The target was 3197_t:CDS:1, a protein from Glomeromycetes fungi, of which the sequence studied may represent a single domain.

Target sequence: MSYYNVLAQRIVSTSTYDDITLSIVQNYLGYYYIKVFEVKLMRVTIIDPFTVPNVNEVINFQNGSTVSPNCFILFRREVQTRISDKGLRIGRTTLSKLSSAIWKDLRDNEPNLVNSFKTVANNAKRIFCGRGLRFRHVRGSRIR

The binder was a nanobody of 112 residues, numbered here sequentially rather than by an antibody convention.

Starting design: EVQLVESGGGLVQAGGSLRLSCVASGIILEGSFLAWYRQPPGNERDWVATIWREKTTYADSVKGRFTVSRDNAKNTLYLQMNSLEPEDTATYYCWDLNVEIWGQGTLVTVSS

Backbone model:
Amino acid sequence: MSYYNVLAQRIVSTSTYDDITLSIVQNYLGYYYIKVFEVKLMRVTIIDPFTVPNVNEVINFQNGSTVSPNCFILFRREVQTRISDKGLRIGRTTLSKLSSAIWKDLRDNEPNLVNSFKTVANNAKRIFCGRGLRFRHVRGSRIR
Amino acid sequence: EVQLVESGGGLVQAGGSLRLSCVASGIILEGSFLAWYRQPPGNERDWVATIWREKTTYADSVKGRFTVSRDNAKNTLYLQMNSLEPEDTATYYCWDLNVEIWGQGTLVTVSS
Repeated sequence: MSYYNVLAQRIVSTSTYDDITLSIVQNYLGYYYIKVFEVKLMRVTIIDPFTVPNVNEVINFQNGSTVSPNCFILFRREVQTRISDKGLRIGRTTLSKLSSAIWKDLRDNEPNLVNSFKTVANNAKRIFCGRGLRFRHVRGSRIR
Repeated sequence: EVQLVESGGGLVQAGGSLRLSCVASGIILEGSFLAWYRQPPGNERDWVATIWREKTTYADSVKGRFTVSRDNAKNTLYLQMNSLEPEDTATYYCWDLNVEIWGQGTLVTVSS
């Protein structure tokens, strides 16, 4: 039962907009990758590895903000950052539309990956709210 | 060994129709991102259409005239070409993103 070669990957989700195809692919070891296919150029760029950001990365992004990003915003930022780090020049609107379509598909078809982003978003939100509670405790808890 | 083999090309009058086939061996096309391209004589390859699951996209020049489809039981990708024009003359290729391979092509000639 090995008619699939080891280079064949499972396409988890894909979307095409403005002649750019963005795909989330999973290899046989379970690692997630991003493939960007520029349809008119017939060029494939592989962005390895695709990972969920850790809580500290999310908190550092929030410097000065009063709102913690939700799980989709974290996903979109991660996709955008990895594509930009590869030097690909993809329009912001195009990338946003691709990310949104893929996120919808992932919610239906890849709940473990989506839950990983939800967990990080929730943990970051809890730490962000704890900073506010810390100021309250400093004021009130040390009466002689 | 993984192969894609195109067929169904030929000579057809303007306004006519053809259906191209791309038969895969060594892989299962269900679940693949598949595309049709064409290369007009003396020109670069142009994108024609894509299909993944039930989602299809088309180049503006073929929208409404061409339809891409897949028969999973026959492991075959199709391109139905209607209302053919002389500018549709090209060698047509299928392509699979999962394994990043091309077929050998099938020639379509549309006479005026």

The modelled site combined a sheet surface, including target Ile11, Lys35, Phe37, Met42 and Val44, with helical residues such as Val39 and Asp105. The nanobody met it with its binding loops (CDRs) and with framework residues Tyr37, Arg45, Trp47 and Trp102. All structures and binding effects were computed, and would need confirming by experiment. Each variant was built from and compared with the incumbent, the best design up to that point.

## Arginine at position 31

The mutation p.Gly31Arg replaced a CDR1 glycine that only grazed target Ile11. Relative to the incumbent, predicted binding deteriorated, and the starting design was retained. The variant could not be placed reliably on the target. A long, charged side chain may have been hard to accommodate where there had been none.

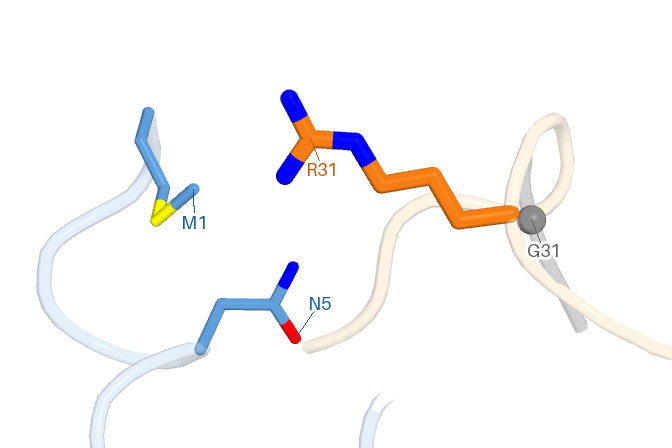
The p.Gly31Arg mutation with target Met1 and Asn5, showing, as in all close-ups, the old side chain in gray, the new in orange and target residues in blue. Only one of the repeated predictions is pictured each time, with dashes for its possible hydrogen bonds; the text counts only contacts that most of the models share.

## Positions 28 and 97

This variant combined p.Ile28Phe, at a CDR1 position without consistent target contact, with p.Leu97Gln in CDR3. Binder Leu97 had lain against target Phe37 and Val44 and formed a backbone hydrogen bond with Lys35. The pair was expected to lower affinity and was discarded. No dependable binding mode emerged. A polar amide plausibly suited that hydrophobic patch poorly, although the two effects could not be separated.

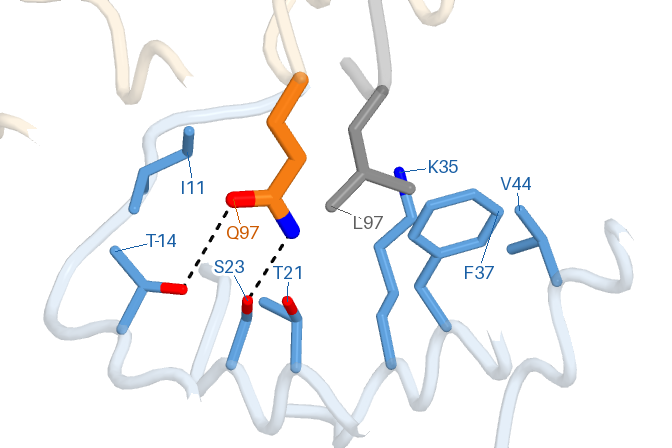
The p.Leu97Gln mutation with target residues including Lys35, Phe37 and Val44.

## Positions 32 and 99

The mutations p.Ser32Thr in CDR1 and p.Val99Phe in CDR3 enlarged residues that had brushed target Ile11 and Asn5, respectively. The variant was predicted to perform worse than the incumbent and was dropped. Its placement was uncertain, leaving no contacts from which to assign a cause.

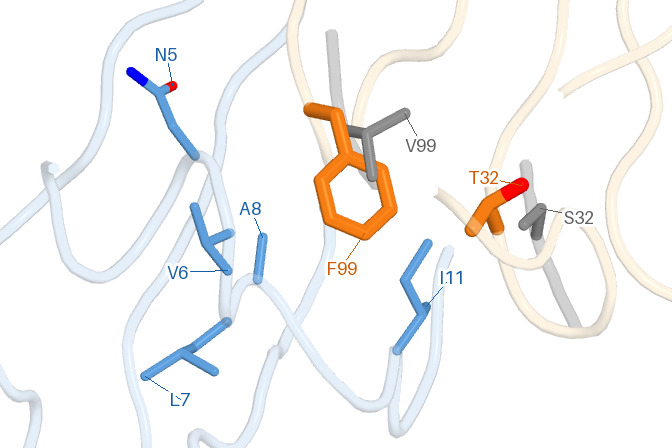
The p.Val99Phe and p.Ser32Thr mutations with target Asn5 to Ala8 and Ile11.

## Leucine at position 98

In CDR3, p.Asn98Leu replaced a polar residue resting on target Ile11. Predicted binding improved, and this variant became the incumbent. Binder Leu98 lay against target Gln9 and Ile11 and made a backbone hydrogen bond with Lys35. Its neighbours also gained packing, Leu97 with target Lys35 and Val99 with target Val6. A nonpolar side chain probably matched the isoleucine better and helped seat the loop.

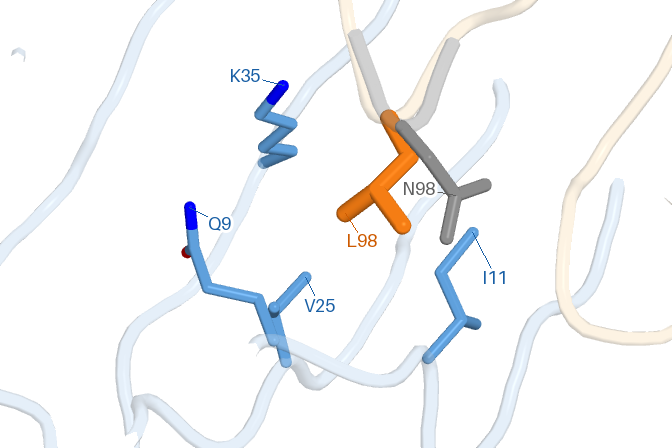
The p.Asn98Leu mutation with target Gln9, Ile11, Val25 and Lys35.

## Threonine at position 53

The mutation p.Arg53Thr removed a CDR2 arginine that formed a salt bridge with target Asp105 and a hydrogen bond to the backbone of Val12. It was expected to leave affinity about the same and was not adopted. Threonine made no lasting contact, and binder Leu98 lost its packing with target Ile11. The salt bridge may have contributed little overall, since pairing charges requires shedding their bound water.

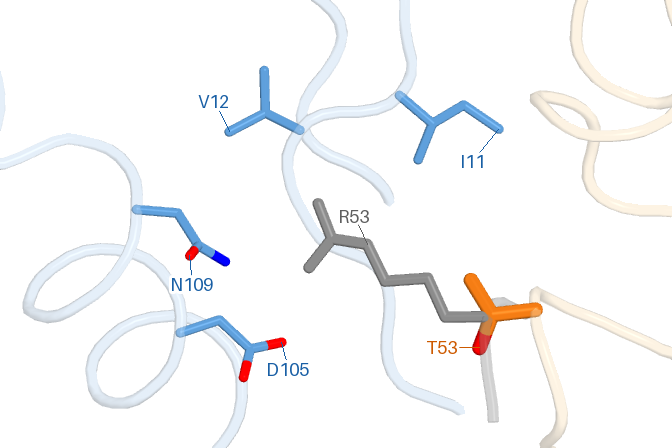
The p.Arg53Thr mutation with target Ile11, Val12, Asp105 and Asn109.

## Phenylalanine at position 99

Here p.Val99Phe was tested alone in the Leu98 background, where the valine touched target Val6. The variant was predicted to perform better than the incumbent and replaced it. Phenylalanine kept the same partner, so its broad ring may simply have covered this helical residue more effectively.

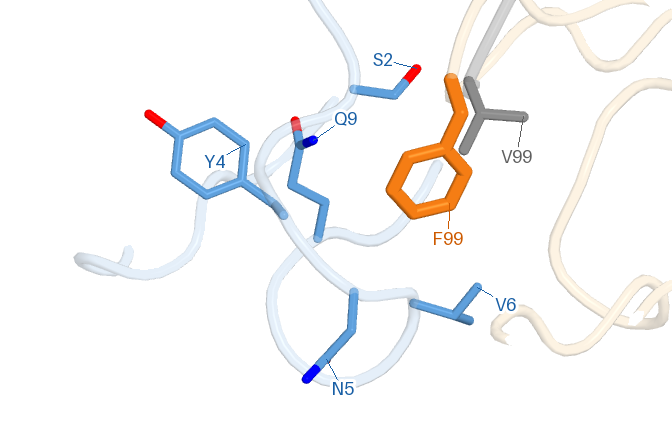
The p.Val99Phe mutation with target Val6 and nearby Ser2, Tyr4, Asn5 and Gln9.

## Asparagine at position 98

The reversion p.Leu98Asn removed the leucine that contacted target Gln9 and Ile11 and hydrogen-bonded through the backbone with Lys35. Predicted binding deteriorated sharply, so leucine stayed. The complex could no longer be modelled with confidence, as in the earlier variant carrying both Asn98 and Phe99. The benefit of binder Phe99 therefore appeared to depend on Leu98.

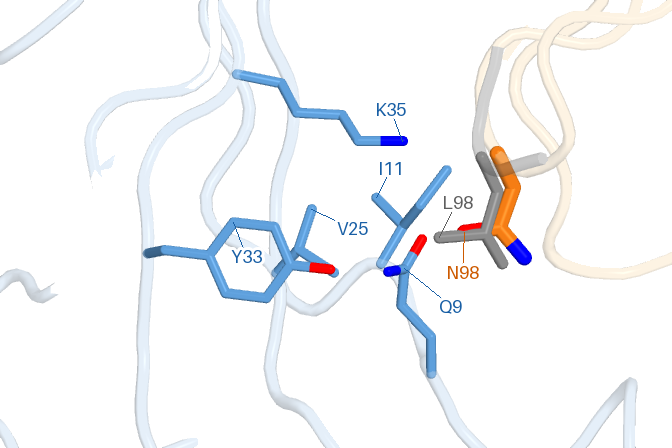
The p.Leu98Asn mutation with target Gln9, Ile11, Val25, Tyr33 and Lys35.

## Asparagine at position 99

The mutation p.Phe99Asn exchanged the ring lying on target Val6 for a small amide. It was expected to lower affinity and was rejected. Asparagine found no stable partner, and binder Glu100 lost its packing with target Val44. A short polar group was presumably a poor cover for valine.

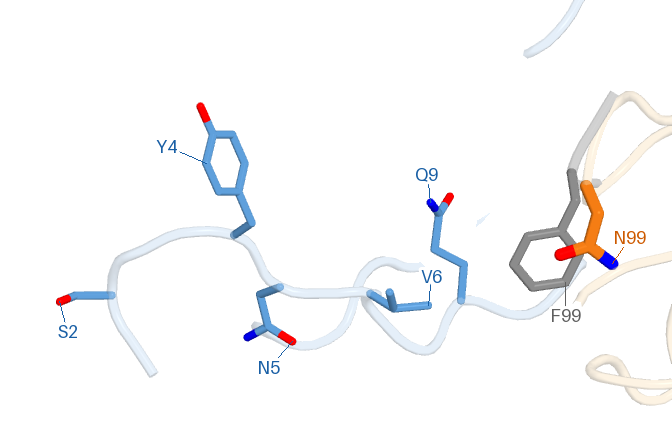
The p.Phe99Asn mutation with target Val6 and its neighbours.

## Positions 97 and 99

The mutations p.Leu97Met and p.Phe99Asp altered the CDR3 residues that met target Lys35 and Phe37, and target Val6, respectively. The variant was predicted to perform far worse than the incumbent, which stood. The nanobody shifted, bringing Met97 against target Ile11 and Ser23, while Asp99 hydrogen-bonded to target Asn5. Binder Tyr37 and Trp95 gained packing, but Arg53 lost its salt bridge and Glu100 left target Val44. The new contacts apparently did not compensate, though neither mutation could be blamed individually.

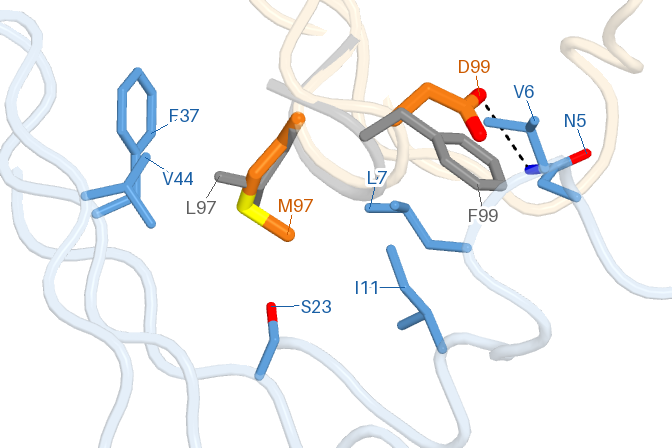
The p.Leu97Met and p.Phe99Asp mutations with target residues including Asn5, Val6, Ile11, Ser23 and Phe37.

## Valine at position 28

The mutation p.Ile28Val shortened a CDR1 side chain that had no regular target partner. Predicted binding persisted essentially unchanged, and isoleucine was kept. Valine likewise stayed clear of the target, consistent with a conservative change outside the interface.

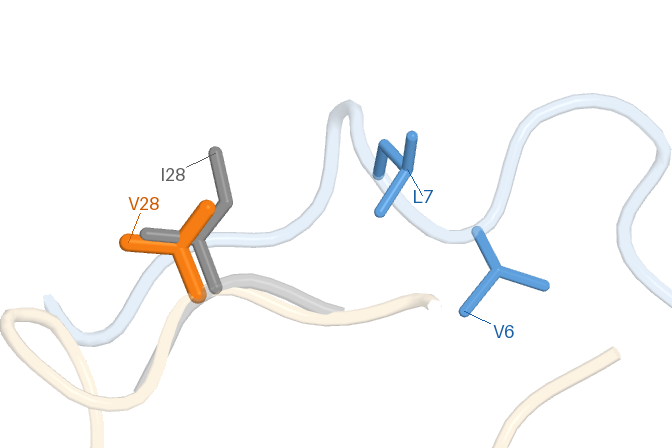
The p.Ile28Val mutation with target Val6 and Leu7.

## Leucine at position 99

With p.Phe99Leu, an aliphatic side chain replaced the aromatic one on target Val6. This was expected to lower affinity substantially and was not retained. Leu99 left Val6 and only skimmed target Lys35, although binder Tyr37, Trp95 and Leu98 gained packing with target Phe37, Val44 and Val25, respectively. Hydrophobicity alone thus seemed insufficient here, suggesting that the ring's shape mattered.

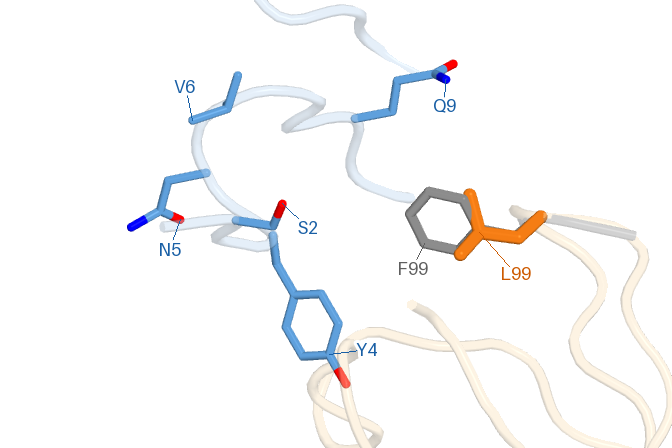
The p.Phe99Leu mutation with target Ser2, Tyr4, Asn5, Val6 and Gln9.

## Positions 28 and 99

This variant paired p.Ile28Met, at the noncontacting CDR1 position, with p.Phe99Leu, again removing the ring from target Val6. It was predicted to perform worse than the incumbent and was set aside. Met28 did not engage the target, while Leu99 this time reached Val6, and binder Trp95 and Leu98 again gained packing. Even with that contact preserved, leucine appeared not to substitute for phenylalanine.

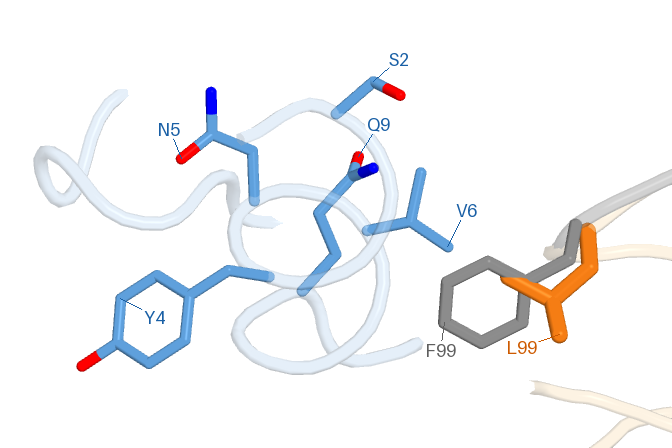
The p.Phe99Leu mutation with target Val6 and surrounding residues.

## Positions 34 and 52

The mutation p.Leu34Asn changed a CDR1 residue without sustained target contact, while p.Trp52Ser removed a CDR2 tryptophan lying on target Ile11 and Thr14. Predicted binding improved greatly, and both mutations entered the incumbent. Asn34 stayed off the target and Ser52 scarcely reached target Thr14. However, binder Thr50 now met target Val39, Arg53 hydrogen-bonded to the backbone of target Val12, and Glu54 to target Ser15. Removing the bulky indole may have let CDR2 approach the strand, but an indirect effect of Asn34 could not be excluded.

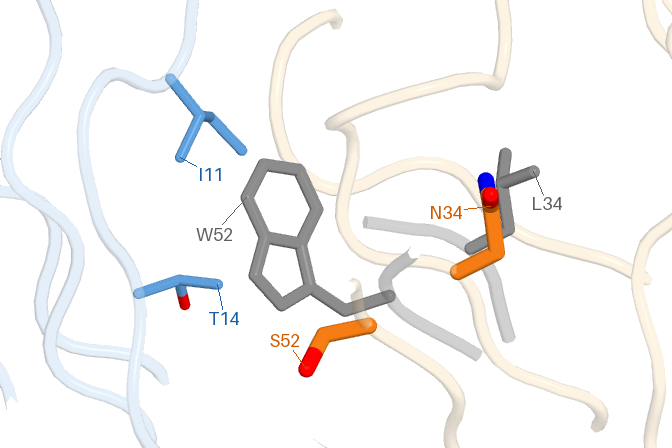
The p.Trp52Ser and p.Leu34Asn mutations with target Ile11 and Thr14.

## Aspartate at position 100

The mutation p.Glu100Asp shortened the CDR3 residue that formed a salt bridge with target Lys35 and rested on Val44. It was expected to lower affinity markedly, so glutamate was kept. No trustworthy model of the complex was obtained. Because the charge was conserved, the extra methylene was probably needed to reach the lysine while covering the valine.

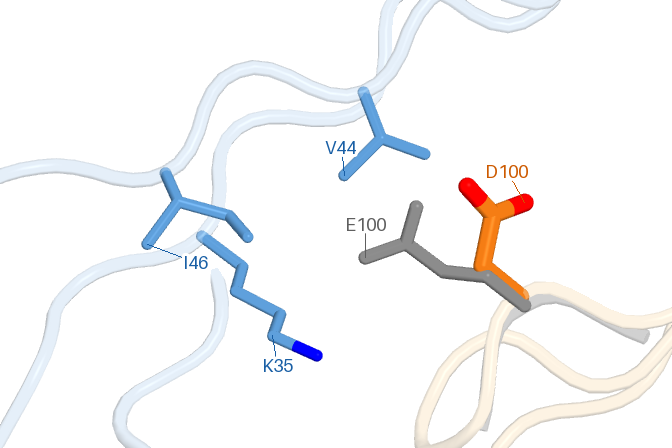
The p.Glu100Asp mutation with target Lys35, Val44 and Ile46.

## Isoleucine at position 97

The mutation p.Leu97Ile moved the branch point of a side chain nestled against target Lys35, Phe37 and Val44. The variant was predicted to perform far worse than the incumbent and was discarded. Ile97 kept the backbone hydrogen bond and its packing with Lys35 and Phe37, but lost Val44. Binder Thr50 and Glu54 also left target Val39 and Ser15. Branching nearer the backbone may have altered the nanobody's seating enough to disturb CDR2.

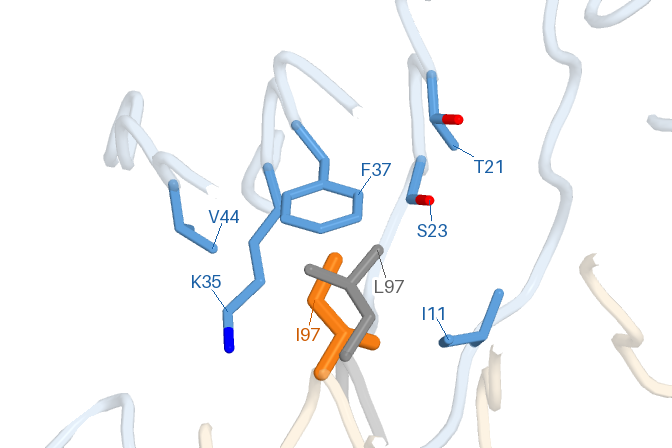
The p.Leu97Ile mutation with target residues including Lys35, Phe37 and Val44.

## Phenylalanine at position 98

The mutation p.Leu98Phe enlarged a residue that by then contacted target Gln9, Arg10, Ile11 and Val25, with its backbone hydrogen bond to Lys35 intact. Predicted binding deteriorated severely, and the incumbent was retained. The variant had no well-defined position on the target. A rigid ring was probably too large for a space that suited leucine.

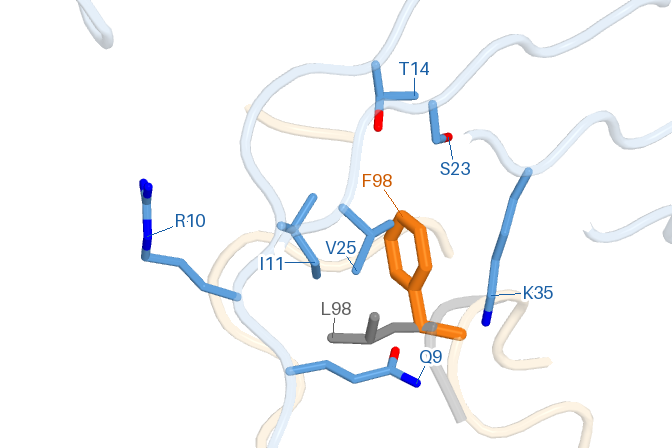
The p.Leu98Phe mutation with target residues including Gln9, Arg10, Ile11, Val25 and Lys35.

## The resulting design

The best design carried p.Leu34Asn, p.Trp52Ser, p.Asn98Leu and p.Val99Phe. It was predicted to bind far better than the starting nanobody, with a confidently modelled interface.

Final design: EVQLVESGGGLVQAGGSLRLSCVASGIILEGSFNAWYRQPPGNERDWVATISREKTTYADSVKGRFTVSRDNAKNTLYLQMNSLEPEDTATYYCWDLLFEIWGQGTLVTVSS

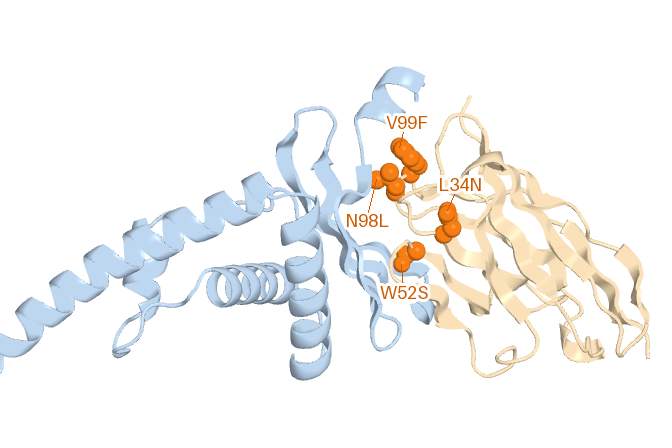
The whole final complex, with the target in pale blue, the binder in pale orange and side chains differing from the start as orange spheres.

The predictions favored an interface carried by a closely fitted CDR3. Its preferred residues were Leu97 against target Phe37 and Val44, Leu98 against target Ile11 and Val25, aromatic Phe99 over target Val6, and Glu100 reaching target Lys35. Backbone hydrogen bonds from binder positions 97 and 98 also engaged that lysine. Binder Phe33 and the framework covered target Phe37, Val39 and Met42, although these binder positions were never varied.

Beyond CDR3, the predictions favored a small Ser52 together with Asn34, with binder residues 53 to 55 hydrogen-bonding along target Val12, Ser15 and Thr16. The Arg53 salt bridge appeared dispensable where tested, and position 28 tolerated valine. The changes to avoid were arginine at binder position 31, polar replacements at 98 or 99, and seemingly conservative changes of shape or length in CDR3, namely Ile97, Phe98, Leu99 and Asp100.